# Mutating a nanobody against a HEAT repeat protein

The starting design was a nanobody (VHH) modelled against a HEAT repeat domain-containing protein from Nitrospirota. It lay with its framework against the target's helices, while CDR2 and CDR3 also reached neighbouring loops. All structures and binding effects described here are computed predictions, not experimental findings.

Target sequence: MPANPIDDLVVPAWIAKDLSSSDVGTRLKALDAWVMFAPIGSIDPLILAYVNDEERVRARAMELIEQDWARAGGLLE

Starting binder sequence: QVQLQESGGGLVQAGGSLRLSCAVSGISASELNMYWYRQAPGKQRELVAIIKSSGKLIYADSAKGRFTISRDNTKNTVYLQMDNLKPEDTAVYYCNARRGSRYYWGQGTQVTVSS

This is the structural model for those sequences.
Amino acid sequence: MPANPIDDLVVPAWIAKDLSSSDVGTRLKALDAWVMFAPIGSIDPLILAYVNDEERVRARAMELIEQDWARAGGLLE
Amino acid sequence: QVQLQESGGGLVQAGGSLRLSCAVSGISASELNMYWYRQAPGKQRELVAIIKSSGKLIYADSAKGRFTISRDNTKNTVYLQMDNLKPEDTAVYYCNARRGSRYYWGQGTQVTVSS
């Protein structure tokens, strides 16, 4: 059975659909929409975008992942 | 209290190998989603690899075919094996863990690859 490195990401269907759009703007908006509604720590859609997309979308995904870290109150200590 | 400690960084020639370790205390590493990130000076932080608590592995394109993430539950440690290193791999490497909505960080370990 072929391995898919992102099979175990928890990504709801609506954002998975938008992240598959050919339009970069739609993909960027999907990331922003996800973080408005998702509980802290629910970053799998951001990771899906990061590993599958172009630099502009990857950069936004990483930025949002870092914002999730800040919202969680995680300290480096 | 959950703590993460990276080690194994250093100076290595291009083409060489290093194994980074992220020692976990305060919780079993098998209960965590564990991430390796890296950041080079003047660059945005990059995801390198993930090992999910389930054991599933996820690699960024920069790591595929050269880096391997693994977990040793008897030592409660997550590893990043880095082979065929290139100067562009030079960065501070960080392990990060997530349990639910909580994140934990190590302090980072420097990897420098000379040409």
């Amino acid at each position: 059975m072929p391995a898919n490195p992102i099979d175990d990401l928890v990504v709801p269907a609506w954002i998975a659909k938008d992240l598959s759009s050919s339009d970069v703007g739609t993909r960027l908006k999907a990331l922003d929409a996800w973080v408005m509604f998702a509980p802290i720590g629910s970053i799998d859609p951001l990771i899906l975008a990061y590993v599958n997309d172009e630099e502009r979308v990857r950069a936004r995904a990483m930025e949002l992942i870092e914002q999730d870290w800040a919202r969680a109150g995680g300290l480096l200590e | 209290q959950v703590q993460l400690q990276e080690s194994g960084g250093g100076l290595v020639q291009a083409g060489g190998s290093l194994r980074l370790s992220c020692a976990v205390s305060g919780i079993s590493a098998s209960e965590l989603n564990m991430y390796w990130y890296r950041q080079a000076p003047g660059k945005q932080r990059e995801l390198v690899a993930i090992i999910k608590s389930s054991g599933k592995l996820i690699y960024a394109d920069s790591a595929k075919g050269r880096f391997t993430i693994s977990r040793d539950n008897t030592k409660n440690t997550v590893y990043l094996q880095m082979d065929n290193l290139k100067p562009e791999d030079t960065a501070v490497y960080y392990c990060n863990a997530r349990r639910g909505s909580r994140y934990y960080w190590g302090q980072g370990t420097q990897v420098t690859v000379s040409s």

Numbering runs sequentially along each chain, without an antibody scheme. The binder's framework residues Tyr37, Gln44, Arg45 and Trp105 gathered around target Met62 and Trp69, and its Leu47 met target Tyr50. Binder Tyr35, Ile50 and Ile58 rested against target Ile43, Ile47 and Leu9, respectively. Salt bridges joined binder Arg45 to target Glu66 and binder Lys52 to target Asp44. From CDR3, Arg98 reached target Gly41, while Tyr103 lay against target Asp68, Trp69 and Ala72. This design was the first lead.

1. Within the binder, the combination of p.Lys52Leu, p.Asn96Val and p.Arg98Tyr was predicted to decrease affinity greatly. Lys52 had paired with target Asp44, Asn96 had grazed target Trp69, and Arg98 had hydrogen-bonded to the backbone of target Gly41. Leucine cannot form a salt bridge, which may have mattered, but the variant had no reliable pose and the mutations could not be judged separately.

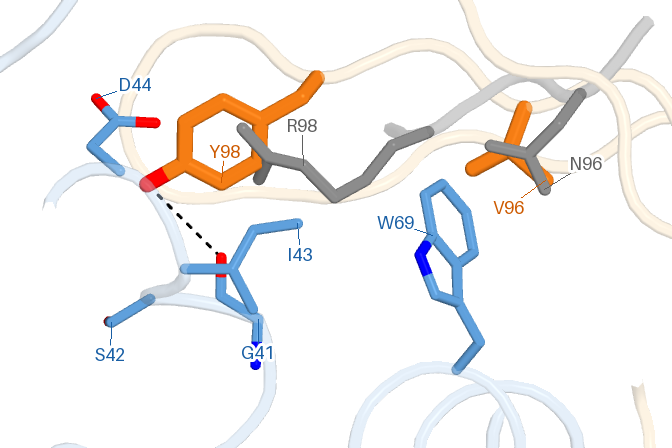
Mutations p.Arg98Tyr and p.Asn96Val, with old side chains in gray, new ones in orange, and target residues including Gly41, Asp44 and Trp69 in blue. Only one of the repeated predictions is pictured each time, with dashes for its possible hydrogen bonds; the discussion ignores those that don't recur across predictions.

2. On its own, p.Arg98Ile was predicted to leave the binder holding the target far more tightly. Position 98 exchanged its hydrogen bond to target Gly41 for nonpolar contact with target Ile43, suggesting that a compact, uncharged side chain suited this spot better than arginine. Binder Tyr103 also gained contact with target Gly41, while binder Trp105 lost target Leu76. The variant became the current lead.

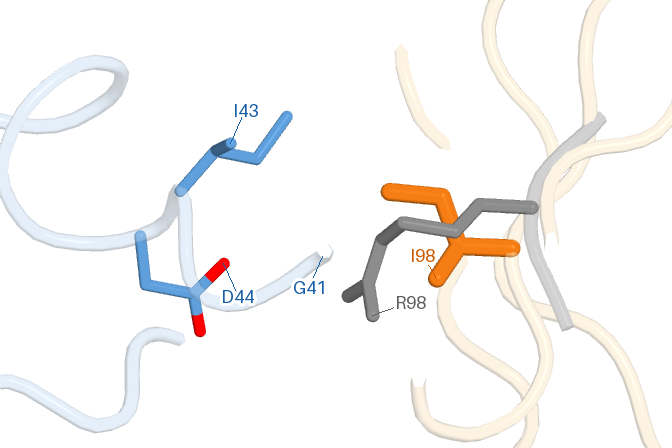
Mutation p.Arg98Ile beside target Gly41, Ile43 and Asp44.

3. For p.Leu32Phe, predicted affinity was severely compromised. Neither side chain at this CDR1 position touched the target steadily, yet binder Ile98 lost its packing against target Ile43, as did binder Tyr103 against target Asp68. The larger ring may have disturbed CDR3 indirectly. The lead was retained.

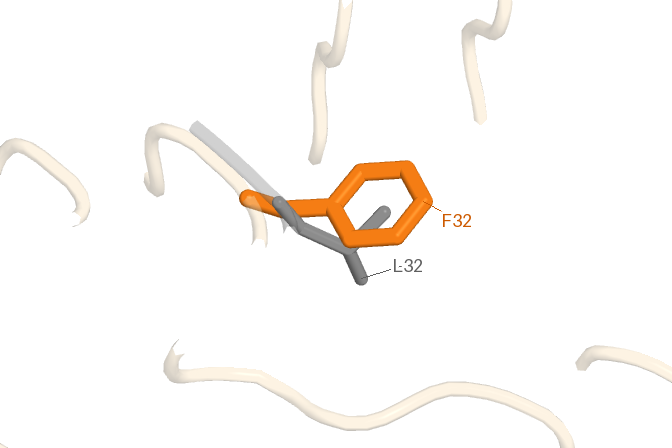
Mutation p.Leu32Phe, with no target residue near enough to be drawn.

4. Following p.Glu31Ile, p.Leu32Phe and p.Ile98Gln, the binder was predicted to bind more strongly than the current lead. CDR1 positions 31 and 32 made no lasting target contact. Gln98 gave up the contact with target Ile43 and hydrogen-bonded to the backbone of target Gly41, which binder Tyr103 no longer touched. No single mutation could be credited, although the effect of Phe32 apparently depended on the residues accompanying it. All three were carried forward in the new lead.

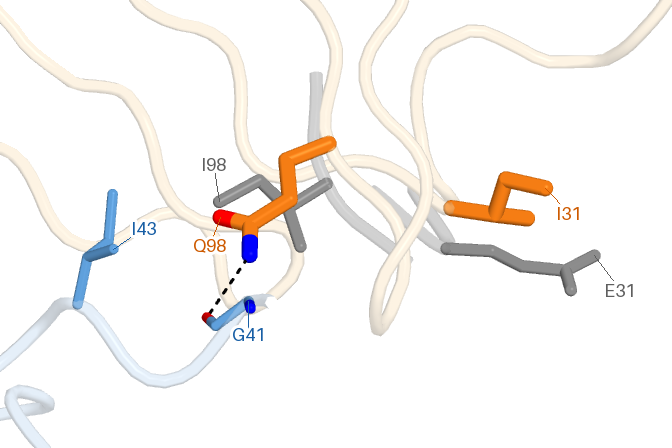
Mutations p.Ile98Gln and p.Glu31Ile with target Gly41 and Ile43.

5. Together, p.Tyr35Phe, p.Ser101Ala and p.Tyr103Phe sharply decreased the binder's computed affinity. Each removed a hydroxyl group, from residues that had touched target Ile43, Ile40 and the Asp68 region, respectively. The variant could not be placed with confidence and was dropped. Losing the hydrogen bond from Tyr103 to target Asp68 was a plausible cause, though this trial did not isolate it.

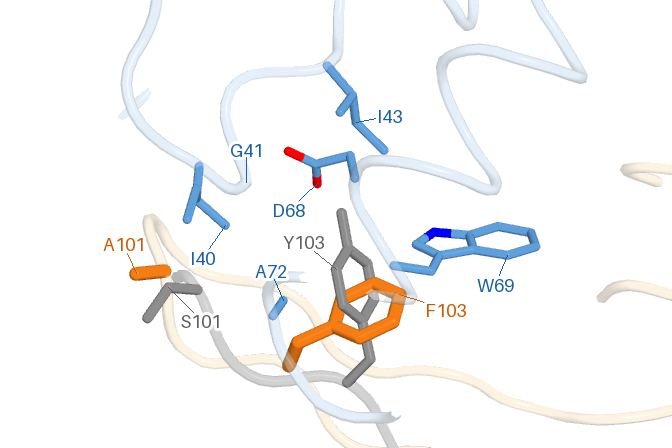
Mutations p.Tyr103Phe and p.Ser101Ala near target Ile40, Asp68, Trp69 and Ala72.

6. In the model, p.Tyr35Leu left the binder holding the target less tightly. The CDR1 tyrosine had leaned against target Ile43, whereas leucine found no steady partner, and binder Leu47 also lost contact with target Ile47. Leucine, although hydrophobic, probably lacked the reach of the ring. Tyr35 stayed.

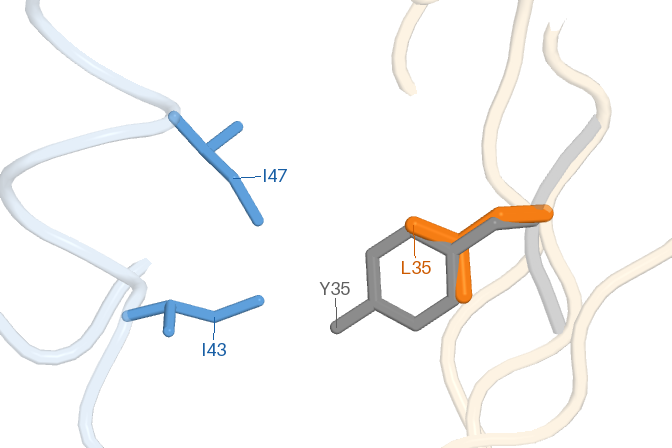
Mutation p.Tyr35Leu beside target Ile43 and Ile47.

7. With p.Tyr103His, modelled affinity was heavily compromised. Histidine still lay against target Trp69 and Ala72, but lost both the hydrogen bond and the packing with target Asp68. Its shorter side chain apparently could not span this stretch of helix, and the lead kept Tyr103.

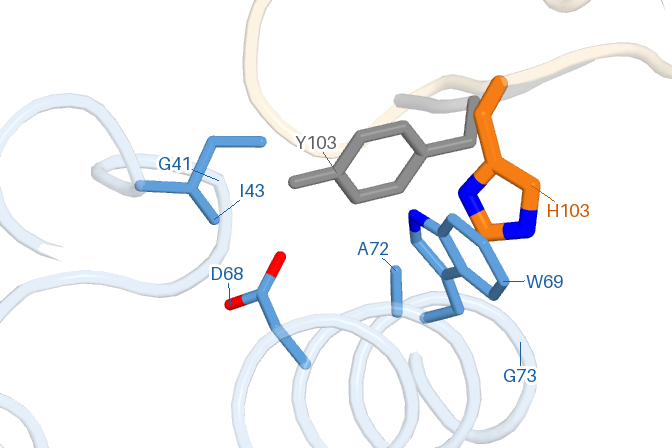
Mutation p.Tyr103His facing target Asp68, Trp69 and Ala72.

8. After p.Ser28Ala, p.Ala29Val and p.Asn33Asp, the binder was expected to bind about as strongly as before. None of these CDR1 positions engaged the target steadily in either design, which probably explained the tolerance even of an added charge. The current lead was unchanged.

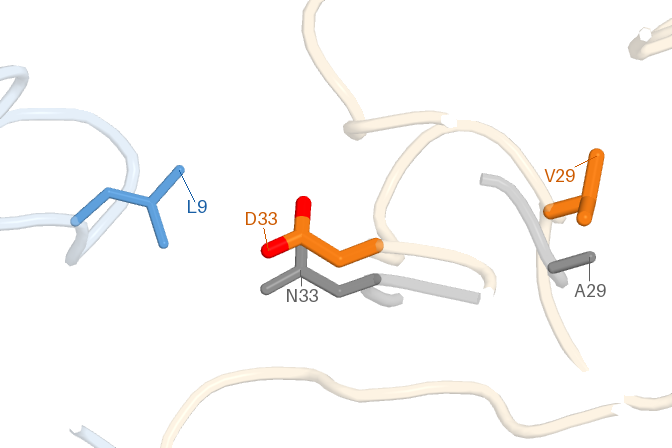
Mutations p.Asn33Asp and p.Ala29Val with target Leu9.

9. Within CDR2, the p.Ile50Trp change greatly decreased predicted affinity. Tryptophan kept the contact with target Ile47 and added target Val51. However, binder Tyr35 shifted from target Ile43 to Ile47, binder Ile58 lost target Leu9, and binder Tyr103 picked up target Gly41. The bulky indole seemed to gain its own contact at the expense of the surrounding fit, and it was not kept.

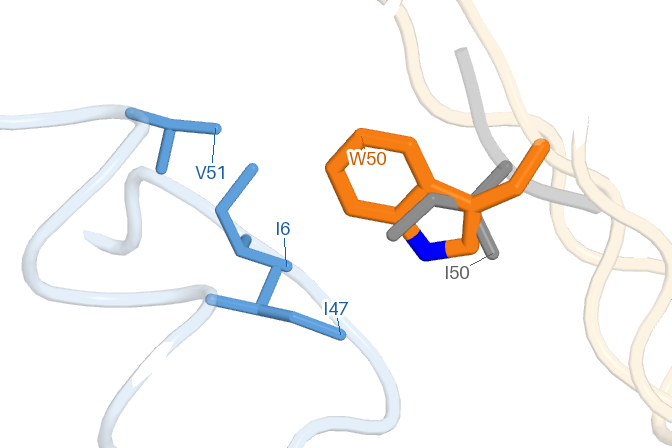
Mutation p.Ile50Trp among target Ile6, Ile47 and Val51.

10. The p.Lys56Ser mutation was predicted to leave binding about as tight as in the current lead. Serine touched target Asp8, as the CDR2 lysine had. Despite their opposite charges, that lysine and Asp8 had formed no salt bridge, so the charge was probably contributing little. The lead kept Lys56.

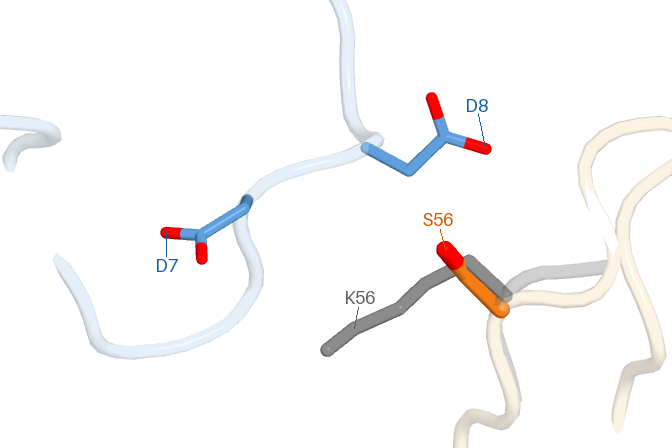
Mutation p.Lys56Ser beside target Asp7 and Asp8.

11. For p.Tyr35Phe, p.Ile50Val and p.Tyr103Gly together, computed affinity was severely compromised, and no dependable pose emerged. The first two trimmed side chains that had met target Ile43 and Ile47, while glycine removed the entire side chain facing target Asp68, Trp69 and Ala72. Any of these losses could have contributed, and none of the mutations was adopted.

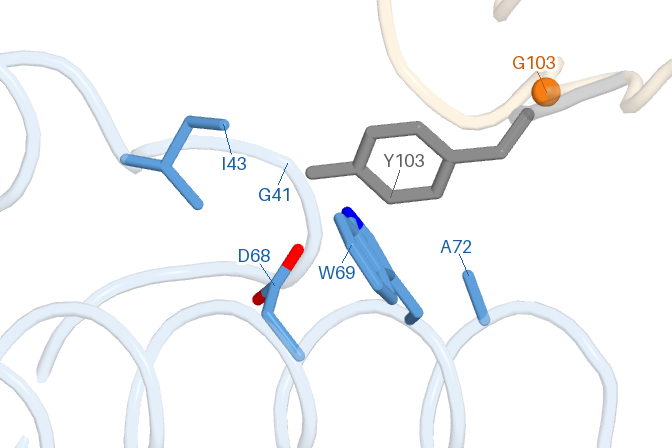
Mutation p.Tyr103Gly, laid onto the earlier design's pose, near target Asp68, Trp69 and Ala72.

12. Following p.Phe32Leu, p.Ser53Glu and p.Tyr103Leu, the binder was predicted to bind far more weakly, and its placement became uncertain. Of the residues replaced, only Tyr103 had held the target steadily, and leucine could not reproduce its hydrogen bond to target Asp68. Indirect effects from positions 32 and 53 remained possible. The current lead stood.

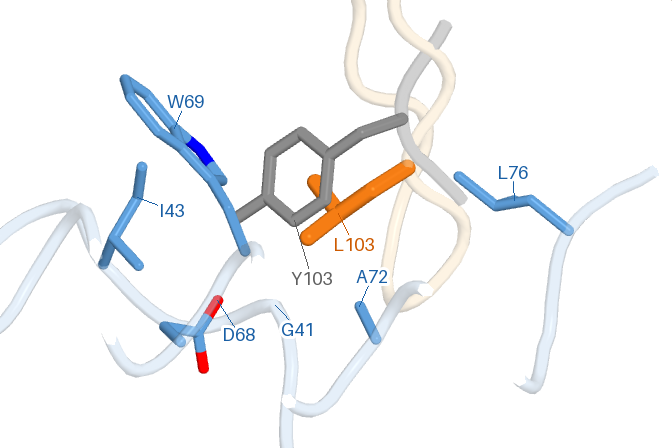
Mutation p.Tyr103Leu with target Asp68, Trp69, Ala72 and Leu76.

13. Within CDR3, the p.Ser101Asp change did not appreciably alter predicted affinity. Aspartate preserved the contact with target Ile40 and also reached target Leu75. A carboxylate is a poor partner for such nonpolar side chains, perhaps explaining why the added contact brought no clear gain. Ser101 was retained.

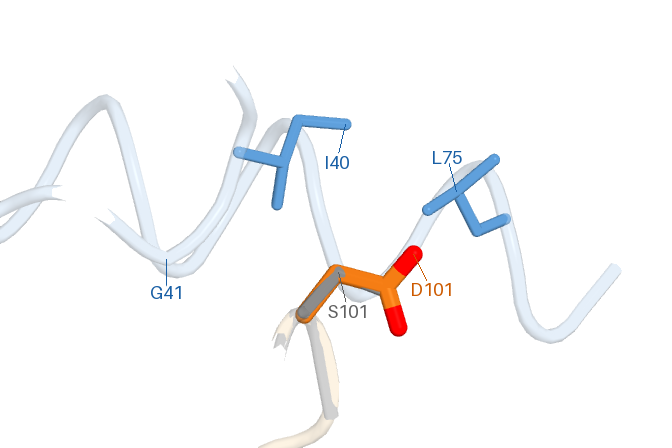
Mutation p.Ser101Asp near target Ile40, Gly41 and Leu75.

14. At the same position, p.Ser101Thr was expected to leave the binder attached about as tightly as before. Threonine met target Ile40 as serine had, and its extra methyl group found no new partner. The site appeared to accept various small polar residues, and the lead was unchanged.

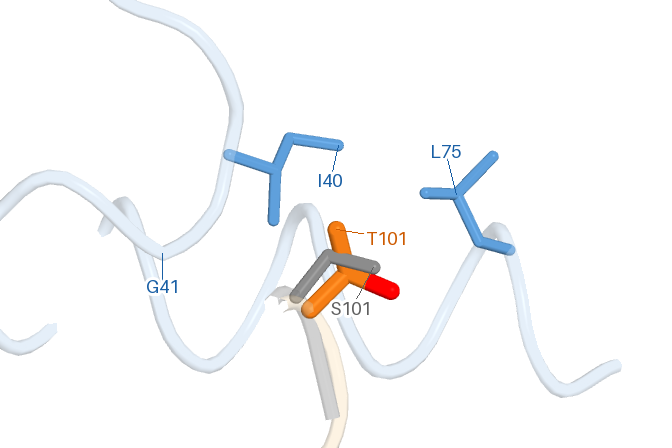
Mutation p.Ser101Thr near target Ile40, Gly41 and Leu75.

15. With p.Lys56Tyr, p.Tyr59Asn and p.Tyr103Asp, predicted affinity was badly compromised. Lys56 had touched target Asp8, and Tyr59 had only brushed target Val51. Aspartate at 103 replaced the hydrogen-bond partner of target Asp68 with a like charge. Repulsion was plausible, but with several mutations and no trustworthy pose the cause remained open. The variant was set aside.

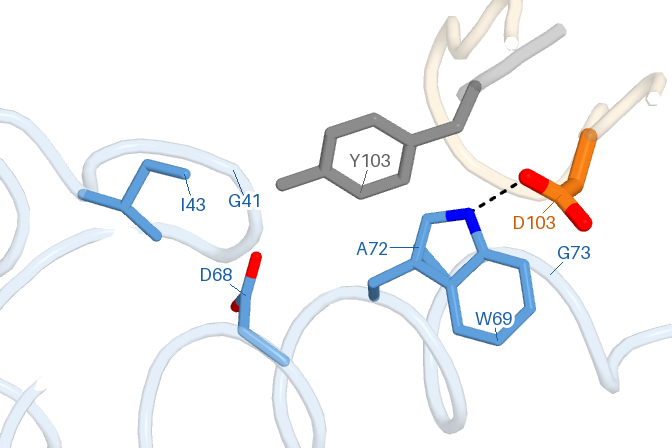
Mutation p.Tyr103Asp facing target Asp68, Trp69 and Ala72.

16. After p.Ile58Lys, modelled binding was far weaker, with no well-defined pose. In the current lead, this CDR2 isoleucine nestled against target Ile6 and Leu9. Burying a charged amine against that nonpolar loop patch would probably be costly. Ile58 remained.

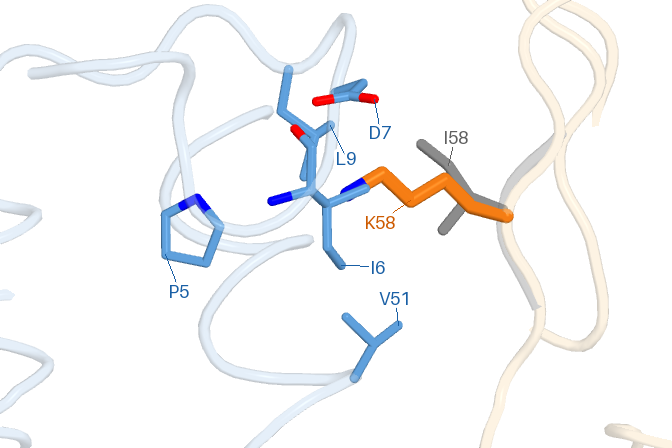
Mutation p.Ile58Lys, laid onto the earlier design's pose, near target Ile6, Leu9 and Val51.

17. Combining p.Ile50Pro, p.Gly100Ala and p.Tyr103Glu greatly decreased the binder's computed affinity and left its position unresolved. Ile50 had contacted target Ile47, and Gly100 had skimmed target Ile40 and Gly41. Proline and alanine might have strained the backbone, while glutamate might have repelled target Asp68. These effects could not be separated, and the lead was retained.

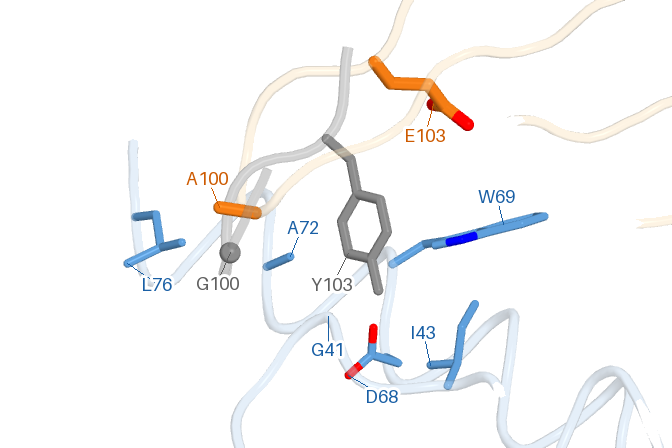
Mutations p.Tyr103Glu and p.Gly100Ala with target Gly41, Asp68, Trp69 and Ala72.

18. Alone, p.Tyr103Lys was predicted to leave the binder holding the target far less tightly. Lysine could in principle pair with target Asp68, yet no convincing pose was found. A complementary charge apparently could not replace a ring that lay against target Trp69 and Ala72 while presenting a hydroxyl to Asp68. The lead kept Tyr103.

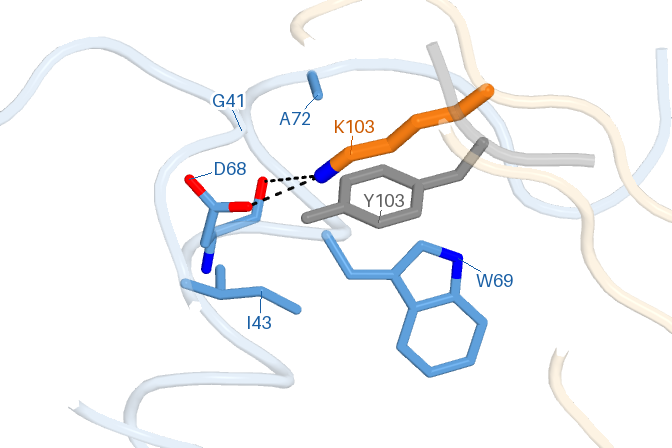
Mutation p.Tyr103Lys facing target Asp68, Trp69 and Ala72.

The best design overall came from trial 4 and differed from the start by p.Glu31Ile, p.Leu32Phe and p.Arg98Gln. Its predicted binding was far better than that of the starting design, and its interface was modelled with confidence.

Final binder sequence: QVQLQESGGGLVQAGGSLRLSCAVSGISASIFNMYWYRQAPGKQRELVAIIKSSGKLIYADSAKGRFTISRDNTKNTVYLQMDNLKPEDTAVYYCNAQRGSRYYWGQGTQVTVSS

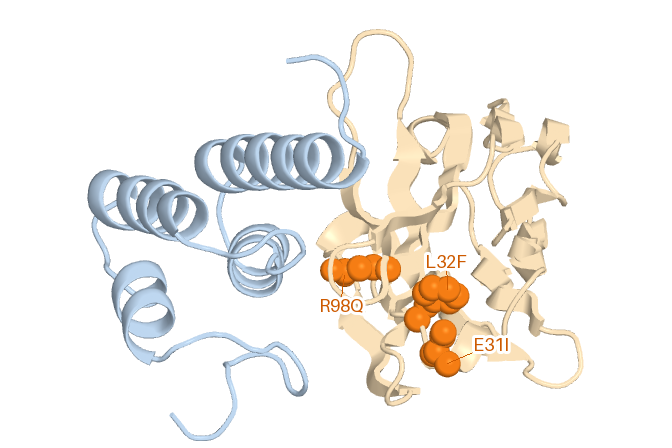
The final complex, with the target in pale blue, the binder in pale orange and side chains differing from the start as orange spheres.

Against this target, the predictions favored a close nonpolar fit supported by well-placed hydrogen bonds. They preferred tyrosine at binder position 103, bridging target Asp68, Trp69 and Ala72. Every variant lacking it fared far worse, although only histidine and lysine were tried alone. They also favored the reach of binder Tyr35 toward target Ile43, a moderately sized hydrophobic residue at 50 against target Ile47, and a nonpolar residue at 58 against target Ile6 and Leu9. At 98, isoleucine was preferred to arginine, and glutamine did better still when accompanied by Ile31 and Phe32.

The framework contacts around target Tyr50, Met62 and Trp69 and the salt bridges to target Asp44 and Glu66 persisted, but were never tested individually. Binder positions 56 and 101 tolerated small polar replacements. The predictions disfavored replacing Tyr103, shortening Tyr35 to leucine, crowding position 50 with tryptophan or placing a positive charge at 58.